# Designing a nanobody against Entamoeba glucosamine 6-phosphate N-acetyltransferase

Target sequence: MTSICSVTTSLPILNNVKFRVLEKEDYKKGISNILSELTNCEITEERFNIVFDEMQKSGRYNVIVGEDNNGKIVVTGTLLIERKFIHCGGLVGHIEDIVVTNSRRKEGLGKALIQKLIQIGKEKGCYKIVLDCQDGVKQFYEKCGIHYKDNCMAIYFNK

Starting nanobody, numbered sequentially: EVQLLESGGGEVQPGGSLRLSCAASGFTLSNYWMSWYRQAPGKQREWVSIIYTDGDTYYAESVKGRFTISRDNAKNTLYLQMSSLRAEDTAVYYCARYNPLSLSGRYDYGLIYWGQGTLVTVKP

Nothing here has been assayed: all structures and effects on binding are a model's predictions.

## Trial 1

Binder Ile50 in CDR2 rests on target Gly136, while Asn99 in CDR3 grazes target Glu37. How would you characterise the effect of p.Ile50Thr with p.Asn99Lys?

Prediction: Neutral; binding is essentially unaltered. Thr50 keeps its contact and hydrogen-bonds to the backbone of target Gly136, and the Lys99 backbone bonds to target Arg105. Binder Leu101 leaves target Val100, perhaps offsetting these gains. The starting design remains the incumbent.

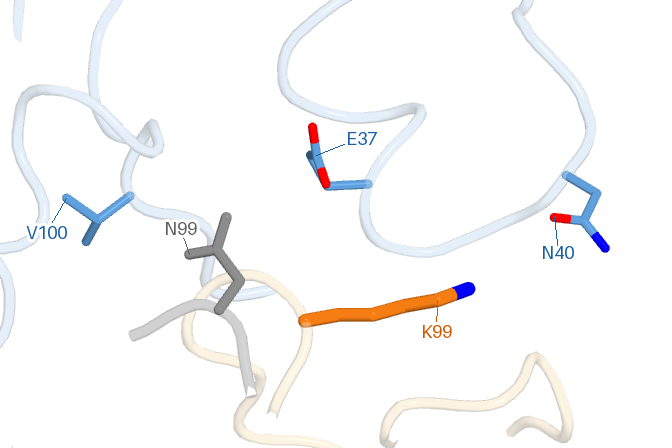
Mutation p.Asn99Lys, with the old side chain in gray, the new one in orange, and target Glu37, Asn40 and Val100 in blue. Here and below, any dashes link polar atoms that lie close in one sampled model; the text goes by what most predictions agree on, which may be fewer bonds.

## Trial 2

Binder Tyr52 hydrogen-bonds to the backbone of target Gly136 and Phe140 and lies against Gln139 and Phe140. Binder Arg106 leans on target Asp132 and bonds through its backbone to Asp132 and Tyr156. Is p.Tyr52Asp with p.Arg106Trp favourable or unfavourable?

Prediction: Strongly unfavourable. The model finds no reliable binding position, so there are no new contacts to interpret, and this trial alone cannot apportion blame.

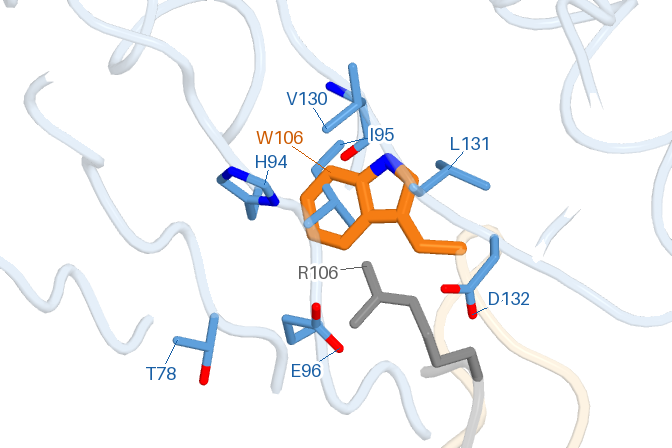
Mutation p.Arg106Trp, laid onto the earlier pose, near target His94, Glu96 and Asp132.

## Trial 3

Could you say whether p.Arg106Trp alone, at the same contact with target Asp132 and Tyr156, tends to improve or spoil binding?

Prediction: It seems to do neither. Trp106 loses the backbone bonds and only brushes target Gln134 and Tyr156, while binder Ser30 gains a hydrogen bond to target Lys106. This tolerance points to p.Tyr52Asp as the likelier cause of the previous loss.

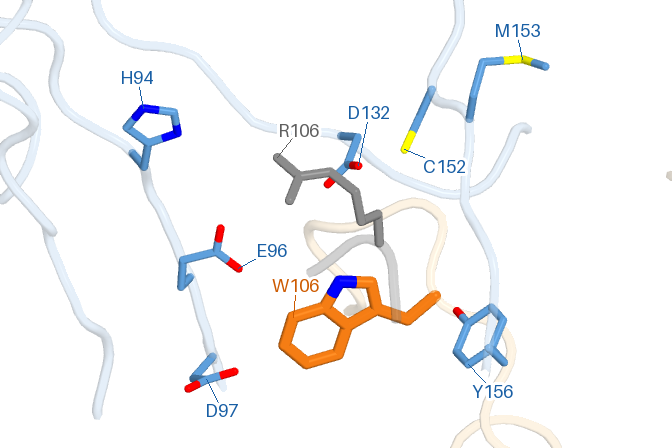
Mutation p.Arg106Trp near target Glu96, Asp132 and Tyr156.

## Trial 4

Binder Asp108 in CDR3 sits against target Thr39. Does p.Asp108Thr strengthen the binder's hold?

Prediction: No, binding stays roughly where it was. Thr108 leaves target Thr39 and merely skims Gln134, suggesting that neither the old contact nor the negative charge contributes much.

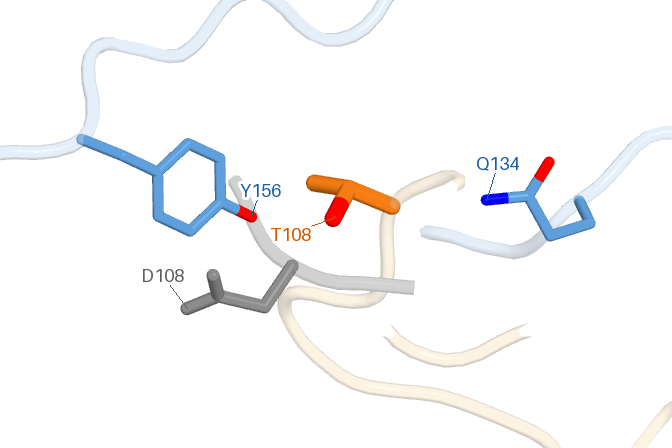
Mutation p.Asp108Thr near target Gln134 and Tyr156, with the old binder laid onto the new pose.

## Trial 5

Binder Tyr58 in CDR2 lies against Gln139 on a target helix. What effect does p.Tyr58Leu have on binding?

Prediction: Unfavourable; binding suffers greatly. The nanobody can no longer be placed with confidence. Leucine is hydrophobic but lacks tyrosine's reach, flat ring and hydroxyl, any of which may matter against this polar part of the helix.

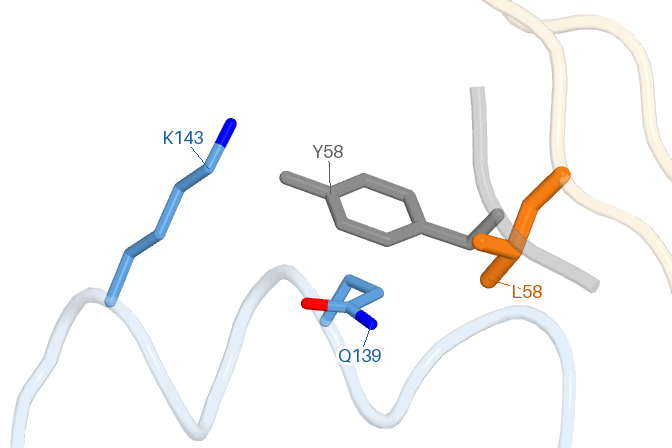
Mutation p.Tyr58Leu beside target Gln139 and Lys143.

## Trial 6

Binder Tyr98 in CDR3 rests on target Gln134 and Val137. Is p.Tyr98Lys favourable or unfavourable for binding?

Prediction: Unfavourable. No dependable pose emerges. A flexible, charged lysine is plausibly a poor substitute for a broad ring covering the target's nonpolar valine.

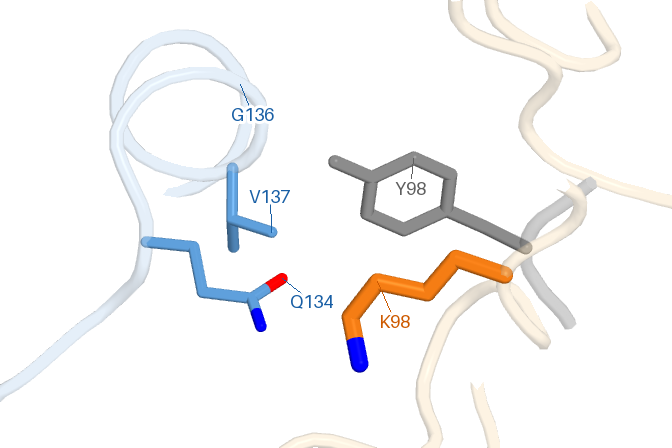
Mutation p.Tyr98Lys beside target Gln134, Gly136 and Val137.

## Trial 7

Binder Thr53 touches target Lys106. Its neighbour Asp54 forms a salt bridge with target Lys143 but sits near the like charge of Glu107. Would p.Thr53Asp with p.Asp54His tend to improve or spoil binding?

Prediction: The pair seems to do neither. The pose shifts, and Asp53 contacts target Lys106 and hydrogen-bonds to its backbone, while His54 finds no stable partner. Removing an attraction and a repulsion together may roughly cancel out.

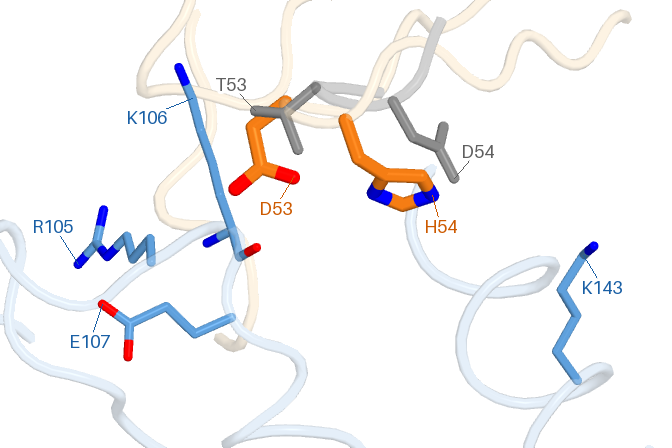
Mutations p.Thr53Asp and p.Asp54His near target Lys106, Glu107 and Lys143.

## Trial 8

In CDR3, Pro100 grazes target Val100, and Tyr107 holds target Tyr156 through packing and a backbone hydrogen bond. Does p.Pro100Ala with p.Tyr107Asp strengthen the binder's hold?

Prediction: Yes, binding strengthens, and both mutations enter the incumbent. Ala100 settles against target Leu38 and binder Tyr109 against target Thr39, although Asp107 scarcely reaches target Tyr156. Removing proline may let the loop fit better, but neither mutation is tested alone.

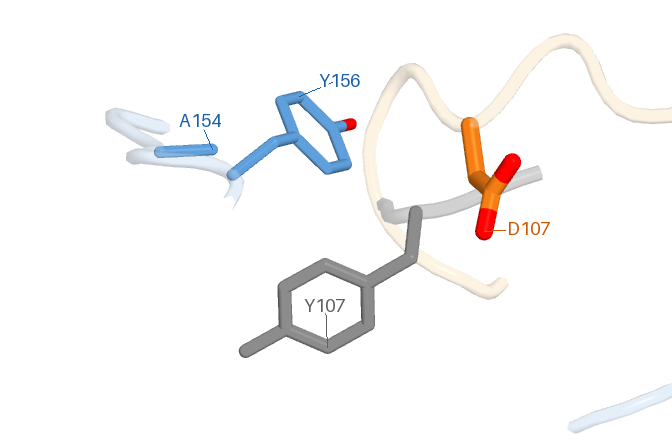
Mutation p.Tyr107Asp beside target Ala154 and Tyr156.

## Trial 9

Binder Ser102 in CDR3 makes only faint contact with target Asp132. How would you characterise the effect of p.Ser102Lys?

Prediction: Neutral; binding is about the same. Lys102 only skims target Ile98, Asp132 and Tyr141. No salt bridge forms with the nearby acid, which may be why the added charge brings no benefit.

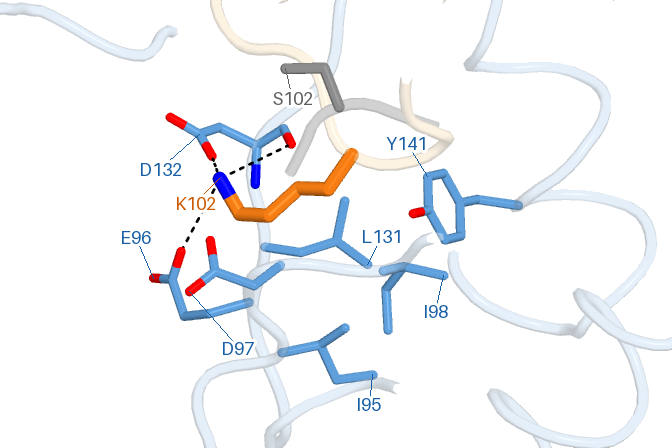
Mutation p.Ser102Lys among target Ile98, Asp132 and Tyr141.

## Trial 10

In the incumbent, Thr53 in CDR2 has no lasting contact with the target. Is p.Thr53Pro favourable or unfavourable?

Prediction: Favourable, and the mutation is carried forward. Pro53 nestles against target Arg105. Binder Trp33 moves from target Val137 and Phe140 to that same arginine, and binder Asn31 gains contacts with target Asn102 and Arg105. Proline's rigid ring may shape CDR2 so that it and CDR1 meet this target loop together.

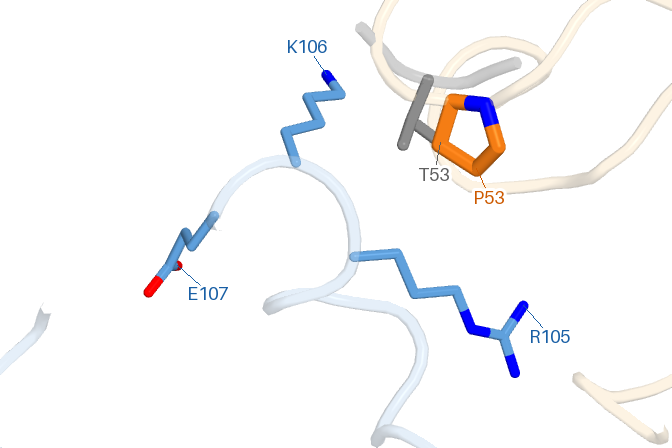
Mutation p.Thr53Pro beside target Arg105, Lys106 and Glu107.

## Trial 11

Binder Gly105 in CDR3 lightly brushes target Asp132. Could you say whether p.Gly105Ser tends to improve or spoil binding?

Prediction: It seems to do neither. Ser105 makes only glancing contact with target Glu96 and Asp132, while binder Tyr109 picks up target Gln134. A small side chain apparently fits without adding much.

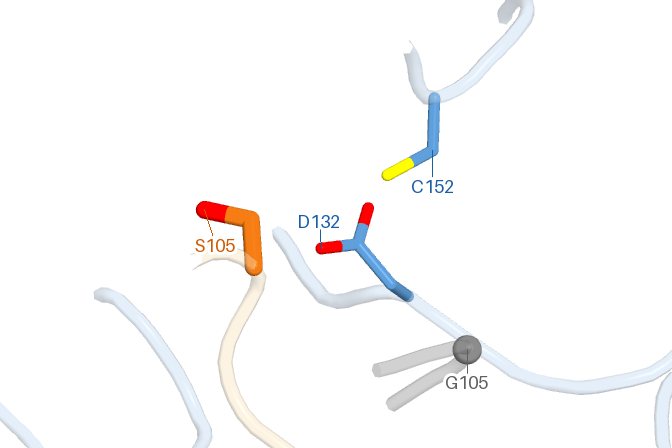
Mutation p.Gly105Ser near target Asp132 and Cys152, with the old binder laid onto the new pose.

## Trial 12

Binder Tyr52 still lies on target Phe140 and hydrogen-bonds to the backbone of Gly136 and Phe140. Does p.Tyr52Arg tighten the binder's hold?

Prediction: No, binding gets weaker. Arg52 keeps the packing but loses the hydrogen bonds, and binder Trp33 returns from target Arg105 to Val137 and Phe140. Tyrosine probably positions a hydrogen-bonding group against the helix in a way flexible arginine cannot match.

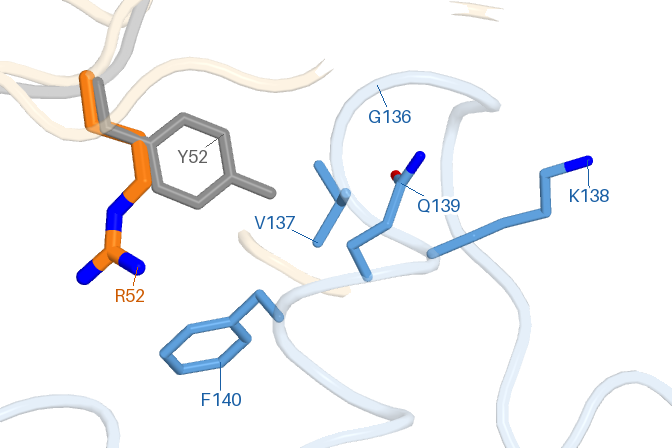
Mutation p.Tyr52Arg beside target Gly136, Gln139 and Phe140.

## Trial 13

Binder Tyr58 now hydrogen-bonds to target Lys143 as well as touching Gln139, and Ser104 in CDR3 rests on target Glu96. What is the effect of p.Tyr58Arg with p.Ser104Gly?

Prediction: Unfavourable; binding suffers badly, and no trustworthy pose is found. Arginine may repel target Lys143, and glycine may loosen CDR3, but their effects cannot be separated.

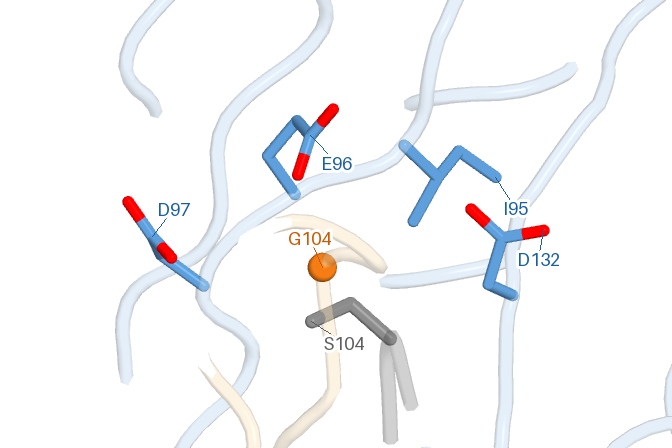
Mutation p.Ser104Gly near target Glu96, Asp97 and Asp132.

## Trial 14

Binder Tyr58 engages target Gln139 and Lys143, while binder Gly105 just reaches target Asp132. Is p.Tyr58Thr with p.Gly105Tyr favourable or unfavourable?

Prediction: Strongly unfavourable. Thr58 still touches target Gln139 but loses the bond to Lys143. The Tyr105 backbone bonds to target Tyr156, and binder Leu111 leaves target Thr39. A need for tyrosine at position 58 would fit all the replacements tried, though added bulk at 105 may also hurt.

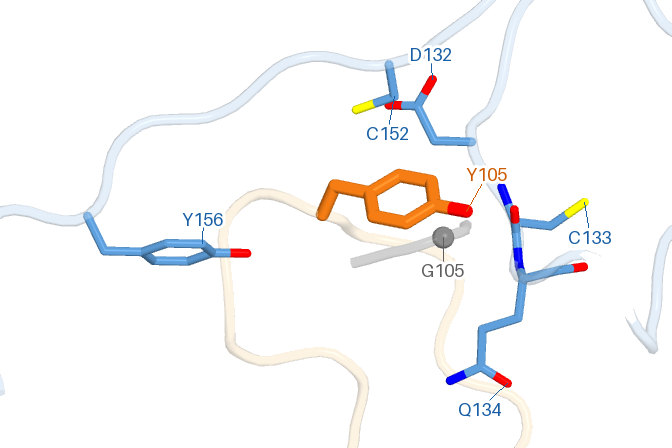
Mutation p.Gly105Tyr near target Asp132, Gln134 and Tyr156, with the old binder laid onto the new pose.

## Trial 15

Binder Ser30 in CDR1 hydrogen-bonds to target Lys106, and Leu103 in CDR3 now only grazes target Asp132 and Cys133. Would p.Ser30Asp with p.Leu103Ile tend to improve or spoil binding?

Prediction: The pair tends to improve it, and both join the incumbent. Asp30 lies against target Lys106 and forms a salt bridge with it, while Ile103 skims target Thr39, Asp97 and Asp132. Binder Tyr32 also meets target Arg105, and binder Arg106 bonds to the backbone of target Cys133. The charge pairing is a plausible explanation, although no variant isolates it.

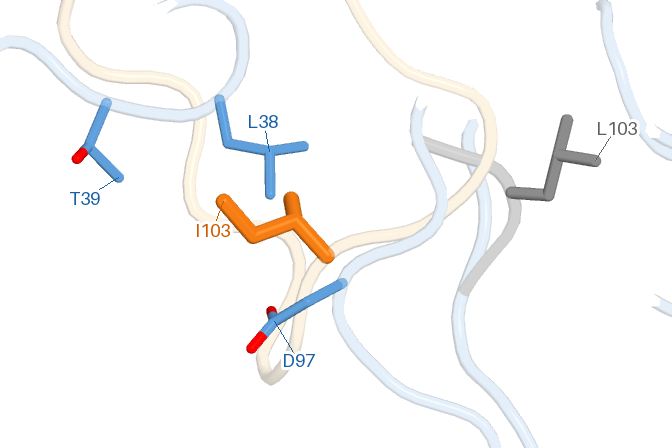
Mutation p.Leu103Ile near target Leu38, Thr39 and Asp97, with the old binder laid onto the new pose.

## Trial 16

Binder Tyr52 rests on target Phe140 and bonds to the helix backbone, while binder Tyr98 covers target Gln134 and Val137. Does p.Tyr52Trp with p.Tyr98Phe strengthen the binder's hold?

Prediction: No, binding weakens. Trp52 contacts target Val137 and Phe140 without the hydrogen bonds, and Phe98 retains only target Gln134. Binder Asp56 also loses its salt bridge to target Lys143. Both replacements are aromatic, so a ring alone seems insufficient at one or both positions.

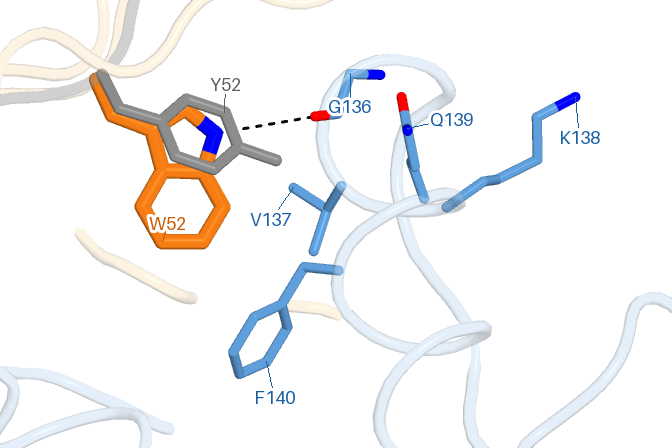
Mutation p.Tyr52Trp beside target Gly136, Val137 and Phe140.

## Trial 17

Binder Asn31 in CDR1 touches and hydrogen-bonds to target Asn102, and its backbone bonds to target Arg105. How would you characterise the effect of p.Asn31Ile?

Prediction: Unfavourable; binding suffers. Ile31 keeps the packing and the backbone bond, but its nonpolar side chain cannot hydrogen-bond to target Asn102. Binder Trp33 and Pro53 lose their packing against target Arg105, as does binder Asp30 against target Lys106. The asparagine may therefore steady the whole patch.

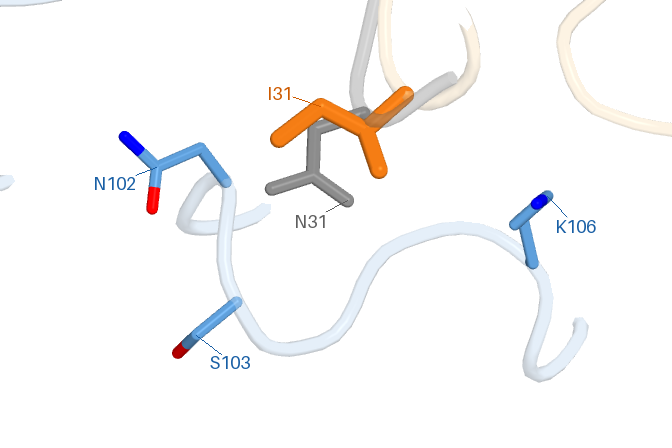
Mutation p.Asn31Ile beside target Asn102, Ser103 and Lys106.

## What this target wants from a binder

The best design is the incumbent from trial 15: EVQLLESGGGEVQPGGSLRLSCAASGFTLDNYWMSWYRQAPGKQREWVSIIYPDGDTYYAESVKGRFTISRDNAKNTLYLQMSSLRAEDTAVYYCARYNALSISGRDDYGLIYWGQGTLVTVKP

It carries p.Ser30Asp, p.Thr53Pro, p.Pro100Ala, p.Leu103Ile and p.Tyr107Asp. It is predicted to bind far better than the starting design, with moderate confidence in the modelled interface.

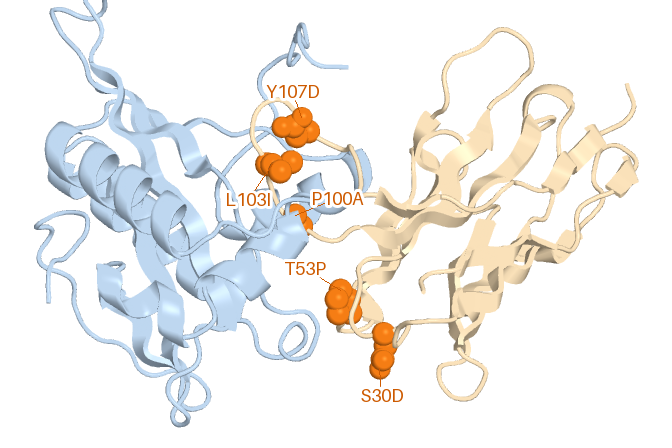
The final complex, with the target in pale blue, the binder in pale orange and the mutated side chains as orange spheres.

Along the target's Gln134 to Lys143 stretch, the predictions favour tyrosines at binder positions 52, 58 and 98. All supply packing, and the first two add hydrogen bonds. Binder Asp56 pairs with target Lys143 alongside them.

At the target's Asn102 to Lys106 loop, they favour a hydrogen-bonding asparagine at binder position 31 and a rigid proline at 53. An acidic residue at 30 also looks useful, though it is tested only together with Ile103.

In CDR3, residues 101, 102 and 105 use their backbones to bond to target residues including Asp97, Ile98 and Asp132, so loop shape may matter more here than side-chain identity. Binder Ala100 and Asp107 are favoured as a pair, while the single mutations tried at 102, 105, 106 and 108 change little.

The predictions argue against replacing those tyrosines, making position 31 nonpolar, or counting on extra charge or bulk to help where it finds no partner.